# Designing a minibinder for a MazF family transcriptional regulator

The target is a MazF family transcriptional regulator from Pseudonocardiales.

Target sequence: MRRGEVWRYRSVIEREGRSPLRLILSADSLIASSSVPTVYGAHFADTDPQSLVAVRVGEFGWANLVEIDRPLRSRLIERVGEATTVEMEQIDNALRATFEL

Starting binder: SIDELLKNDRVADLFEYLVERALLIFDLGGKPGKRAFRTPDGGVVEIDLSGVKLEDEDEVEKAVKKGVSKYLEEILN

Predicted complex (target, then binder):
């Protein structure tokens, strides 16, 4: 698991119209720490939220940076891909805008 | 029923949050017992994890479901 990867999350409740995917946002050094049972991740939307802080990531949908949570590592069950360098630059810009950095 | 209430997105969000918080207790080496969890909207839900095998996600989910059901019943009545 590395920053920028797209993982399938095993949600507690399966809901129609909700993407099970998460974009991993934690720094790689934090991900490597075995004592932390969670990572930071962004939810995906299947339709364009039309937001300055939503970024299209390949065919996975829109990473919505207003929807960041802390998924459990044990429920991130499958790596399905990763964002490109250009997409991660857009993610970084969206994060700066979200947090006014 | 609780299963019908879980079709409401806000109830489902609360349930998922509480299950994940309860499972985190096990990952951090905590003990089973009664736990009070603050909801995102400022309420408090008591979950009785006494005698629950915290490594068993189904048992945790059942205990949280009981707590959420009781909480919702109290605020609706």
């Amino acid at each position: 698991m590395r920053r920028g990867e797209v993982w399938r999350y095993r949600s507690v409740i399966e809901r129609e119209g909700r993407s099970p995917l998460r974009l991993i946002l934690s720094a790689d050094s934090l991900i490597a720490s075995s004592s932390v049972p969670t990572v930071y991740g962004a939810h995906f939307a299947d339709t364009d939220p039309q937001s300055l802080v939503a970024v299209r990531v390949g065919e996975f949908g829109w990473a919505n940076l207003v929807e960041i949570d802390r998924p459990l590592r044990s429920r991130l069950i499958e790596r399905v891909g990763e964002a490109t360098t250009v997409e991660m630059e857009q993610i970084d810009n969206a994060l700066r805008a979200t947090f006014e950095l | 029923s609780i299963d019908e209430l879980l079709k409401n997105d806000r109830v489902a969000d609360l349930f998922e949050y509480l299950v994940e918080r309860a499972l985190l207790i096990f990952d951090l080496g905590g003990k089973p017992g009664k736990r009070a969890f603050r909801t995102p909207d400022g309420g408090v839900v008591e979950i009785d994890l006494s005698g629950v095998k915290l490594e068993d996600e189904d048992e945790v989910e059942k205990a949280v479901k009981k707590g959420v059901s009781k909480y919702l019943e109290e605020i609706l009545n």

Every structure and outcome here comes from computation, not from an experiment.

## Round 1: D to F at position 9, F to M at 15, L to I at 23

Problem: Is this variant predicted to bind better than, worse than or the same as the reference (the best design so far, initially the starting binder)?

Solution: Worse. In the binder's second helix, D9 forms salt bridges with target R15 and R18, F15 rests against target V12 and I13, and L23 touches target L72. The variant has no reliable placement. Losing D9's charge may matter, but the swaps cannot be separated.

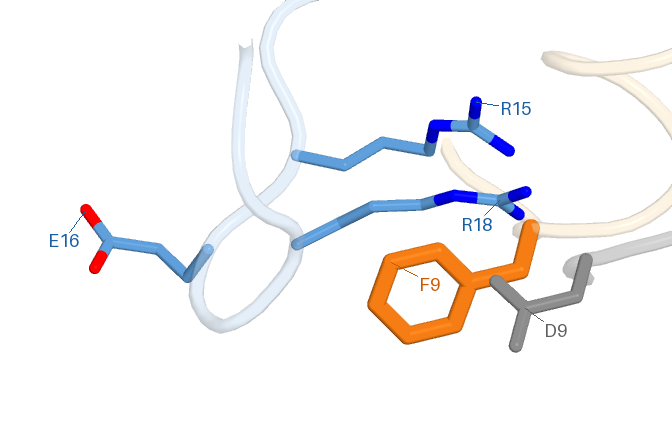
D to F at position 9 near target R15, E16 and R18, with the old side chain gray, the new orange and target residues blue. Only one of the repeated predictions is pictured each time, with dashes for its possible hydrogen bonds; the text follows the consensus of the predictions, so the two can differ.

## Round 2: E to L at position 16

Problem: Will leucine here strengthen predicted binding?

Solution: No, it weakens it. Binder E16 lies against target V12 and I13, hydrogen-bonds to I13's backbone and pairs with target R15. Leucine can make neither polar contact, which may be why the binding mode becomes uncertain.

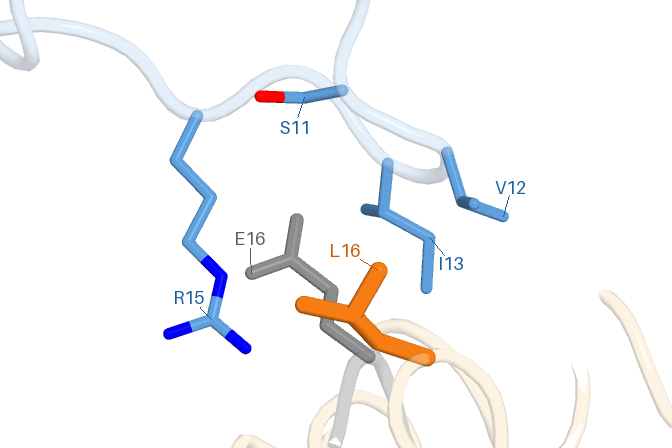
E to L at position 16, with target S11, V12, I13 and R15.

## Round 3: D to E at position 13, P to Y at 40

Problem: Can these swaps be regarded as beneficial for predicted binding?

Solution: No, they are detrimental. Binder D13 bridges target R15 and R18, while loop residue P40 makes no lasting contact. The variant is not placed convincingly, despite keeping its charge. Either the longer acid or an altered loop could be responsible.

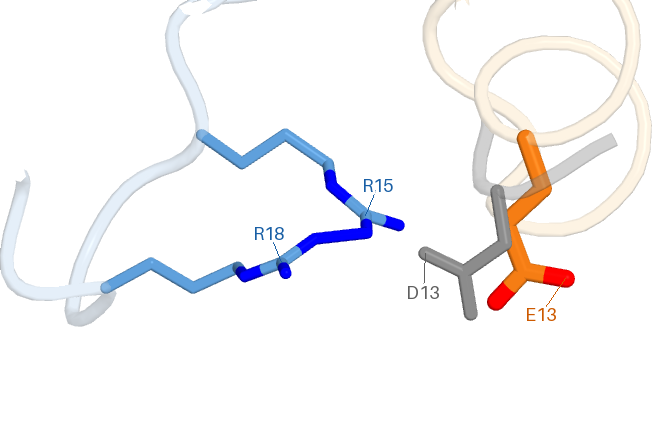
D to E at position 13, with target R15 and R18.

## Round 4: E to K at position 20, L to K at 23, D to K at 27

Problem: Do three lysines make predicted binding better, worse or the same?

Solution: Worse. Binder E20 hydrogen-bonds to target Y9, L23 meets target L72, and D27 meets target P37. No trustworthy complex emerges with the lysines, plausibly because this arginine-rich surface repels them.

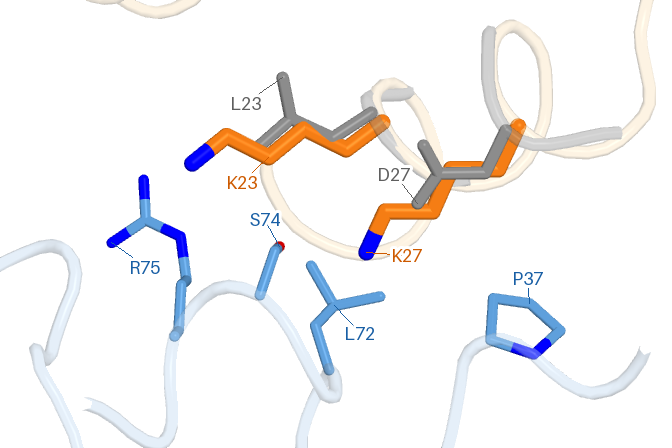
D to K at position 27 and L to K at 23, overlaid on the reference pose, with target P37, L72, S74 and R75.

## Round 5: A to D at position 12

Problem: Will aspartate here let the modelled binder engage more strongly?

Solution: No, less strongly. Binder A12 sits against target R15. An acid looks attractive there, yet the placement becomes unreliable, suggesting that the spot suits a small side chain.

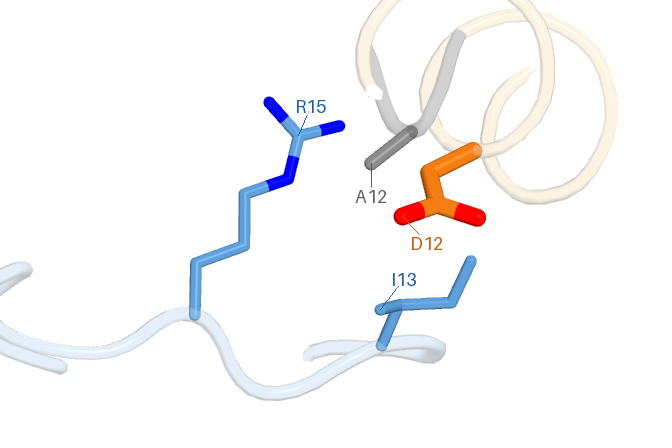
A to D at position 12, with target I13 and R15.

## Round 6: D to L at position 13, E to D at 16, E to Q at 61

Problem: Is this combination expected to benefit binding?

Solution: No, it is detrimental. It removes the acid facing target R15 and R18, shortens the one reaching target I13 and R15, and neutralizes binder E61, which only grazes the target. The pose is uncertain, and no single swap can be blamed.

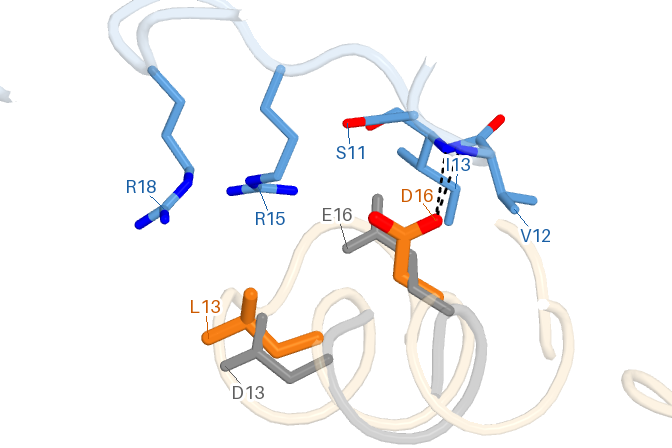
E to D at position 16 and D to L at 13, with target S11, V12, I13, R15 and R18.

## Round 7: E to L at position 57

Problem: Is the leucine variant predicted to be better, worse or the same?

Solution: Worse. E57, in the binder's third helix, pairs with target R10 and R75. Leucine cannot form these salt bridges, a likely reason that no dependable pose remains.

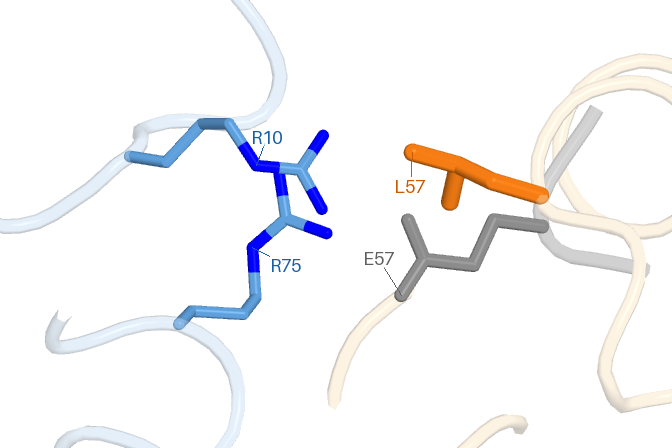
E to L at position 57, with target R10 and R75.

## Round 8: E to D at position 16

Problem: Will this swap alone strengthen predicted binding?

Solution: No, it weakens it, and the placement is again doubtful. Aspartate keeps the charge but is one carbon shorter, perhaps too short to reach both target R15 and the backbone of target I13.

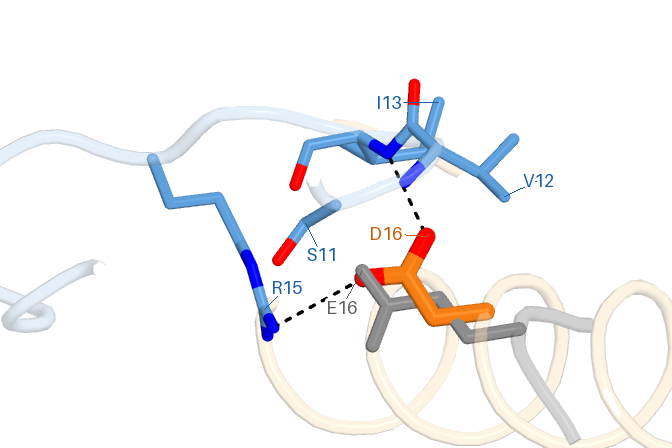
E to D at position 16, with target S11, V12, I13 and R15.

## Round 9: L to E at position 24

Problem: Can glutamate here be considered beneficial for predicted binding?

Solution: Yes, greatly so. Binder L24 touches target P37. Glutamate keeps that contact and adds a salt bridge to target R70, while binder R21 gains a hydrogen bond to R70's backbone. Pairing with this arginine probably explains the gain. The variant becomes the reference.

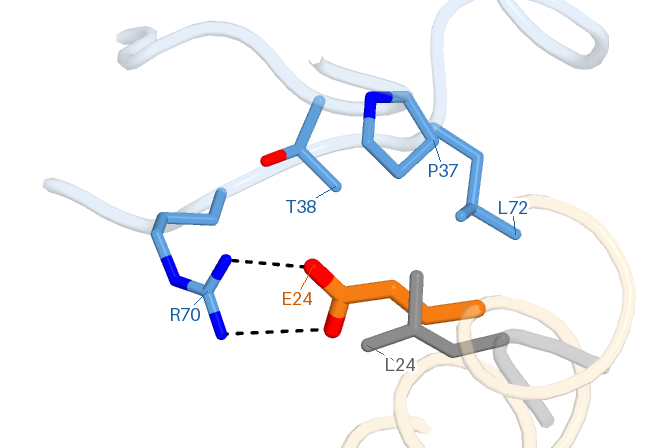
L to E at position 24, with target P37, T38, R70 and L72.

## Round 10: L to Q at position 23, E to Y at 61

Problem: Is this pair better, worse or the same for predicted binding?

Solution: Better. Binder position 23 trades leucine's contact with target L72 for a hydrogen bond to target R75. Binder Y61 also bonds to R75 and leans on target V12, both of which E61 only brushes. Either swap may contribute, and both carry forward.

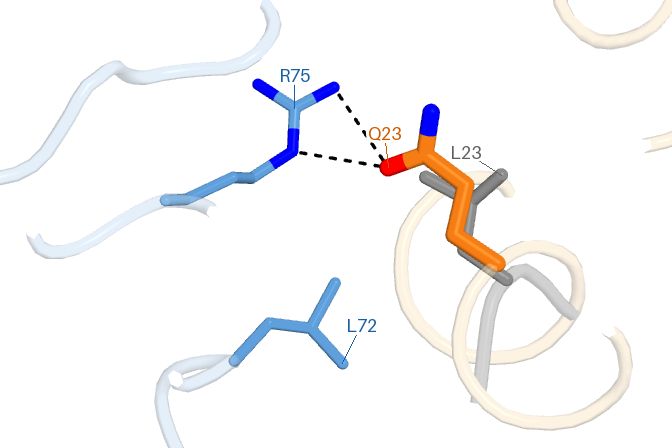
L to Q at position 23, with target L72 and R75.

## Round 11: F to Y at position 15, L to P at 54

Problem: Will these swaps let the modelled binder engage more strongly?

Solution: Yes, more strongly. Binder Y15 covers target V12 and I13 as phenylalanine does, and loop position 54 has no persistent contact either way. Binder E24 now touches target T38, but the contacts do not clearly explain the gain. Both swaps join the reference.

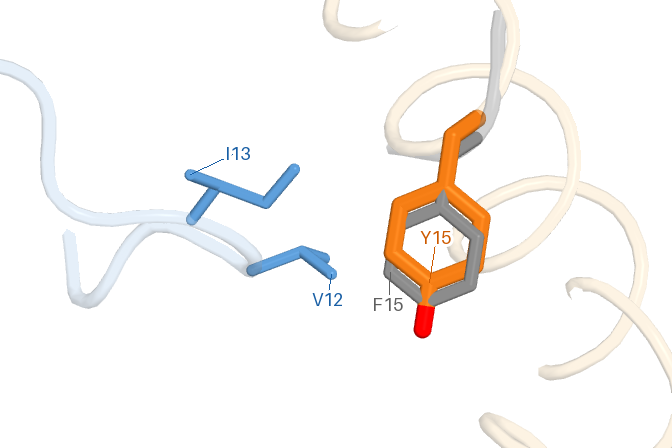
F to Y at position 15, with target V12 and I13.

## Round 12: A to W at position 12, L to M at 28

Problem: Are these swaps expected to be beneficial?

Solution: No, they are severely detrimental. Binder A12 and L28 touch target R15 and P37 respectively, and the variant has no credible pose. Tryptophan may crowd R15, consistent with round 5, although methionine's effect is not isolated.

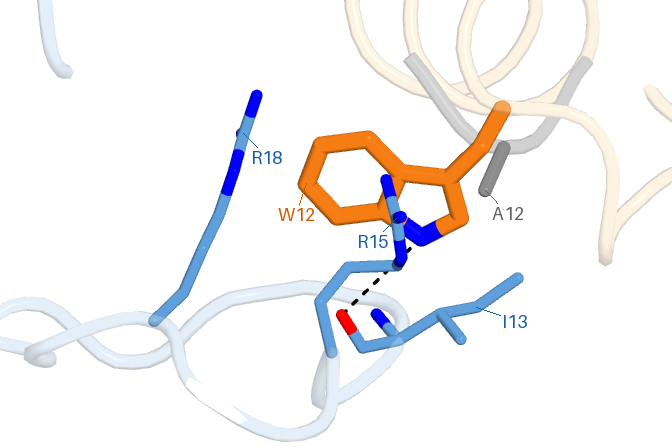
A to W at position 12, with target I13, R15 and R18.

## Round 13: D to E at position 27, G to E at 33, G to A at 67

Problem: Is predicted binding better, worse or unchanged?

Solution: Better. Binder E27 retains the contact with target P37 and adds a hydrogen bond to target S74, presumably through its longer reach. Positions 33 (loop) and 67 (third helix) make no lasting contact but could help indirectly. All three swaps carry forward.

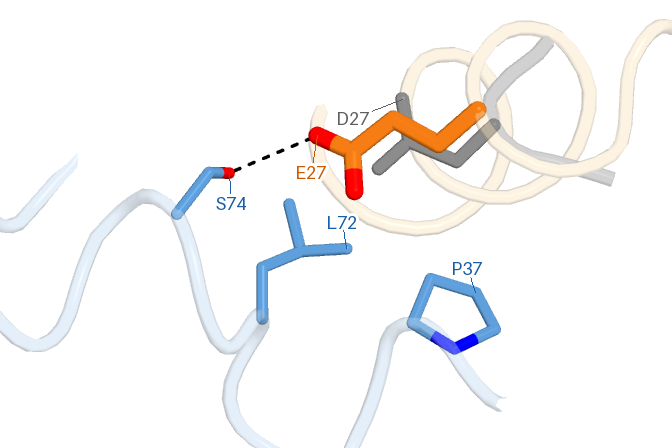
D to E at position 27, with target P37, L72 and S74.

## Round 14: E to W at position 16

Problem: Will tryptophan here strengthen predicted binding?

Solution: No, it weakens it greatly, leaving the pose unresolved. The bulky, uncharged ring presumably cannot reproduce glutamate's bonds to target I13 and R15.

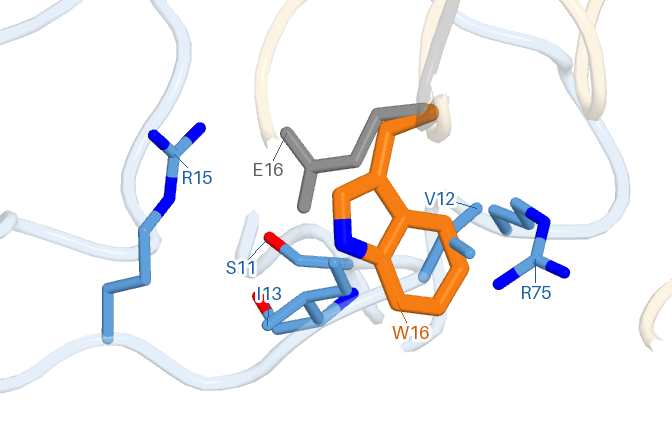
E to W at position 16, overlaid on the reference pose, with target S11, V12, I13, R15 and R75.

## Round 15: E to T at position 16, E to Q at 20, E to I at 27

Problem: Can replacing these glutamates benefit predicted binding?

Solution: No, it is highly detrimental. Binder T16 keeps only the contact with target V12. Binder Q20 bonds to target R70's backbone instead of target Y9, and binder I27 loses the bond to target S74. Binder D13, R21 and E24 also lose contacts. The damage may be cumulative.

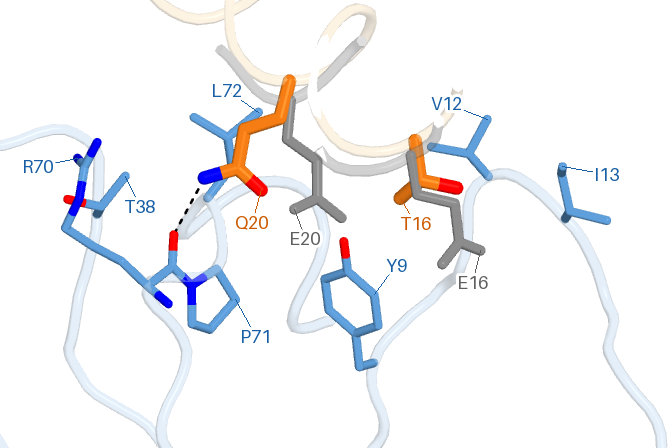
E to Q at position 20 and E to T at 16, with target Y9, V12, I13, T38, R70, P71 and L72.

## Round 16: E to Y at position 20

Problem: Is the tyrosine variant predicted to be better, worse or the same?

Solution: Worse. Binder Y20 touches target Y9, V12, L72 and R75 and bonds to V12's backbone. However, the hydrogen bond to Y9 disappears, as does binder R21's bond to target R70. Broader packing apparently cannot compensate for those bonds and the lost charge.

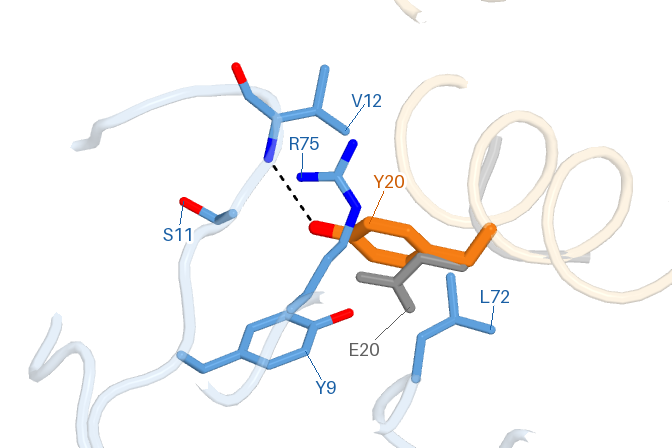
E to Y at position 20, with target Y9, S11, V12, L72 and R75.

## What the target wants

The best design comes from round 13, carries the swaps of rounds 9, 10, 11 and 13, and is predicted to bind far better than the starting binder.

Final binder: SIDELLKNDRVADLYEYLVERAQEIFELGGKPEKRAFRTPDGGVVEIDLSGVKPEDEDEVYKAVKKAVSKYLEEILN

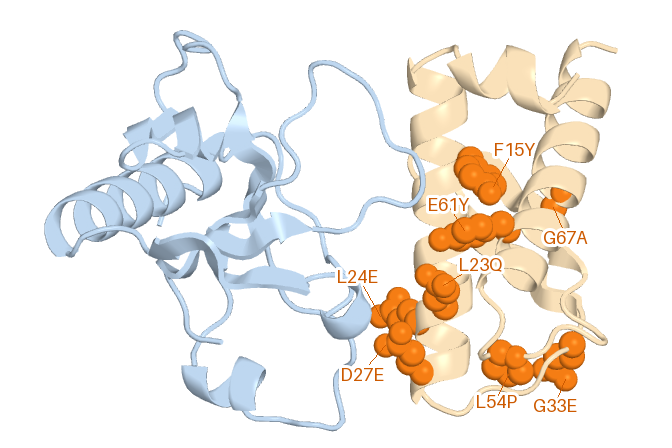
The final complex, with the target pale blue, the binder pale orange and side chains that differ from the start as orange spheres.

The predictions favor acids facing the target's arginines: binder D9 and D13 for R15 and R18, E16 for R15, E24 for R70, and E57 for R10 and R75. Glutamate at binder position 16 outperforms every substitute tried, even aspartate.

They also favor hydrogen bonds from binder E20 to target Y9, binder E27 to target S74, and binder Q23 and Y61 to target R75, although the last three arrive in combined swaps. Binder Y15 and V19 supply nonpolar contact with target V12, and binder L28 with target P37.

The modelled results argue against enlarging binder A12, lining the second helix with lysines, or trading well-placed acids for hydrophobic bulk.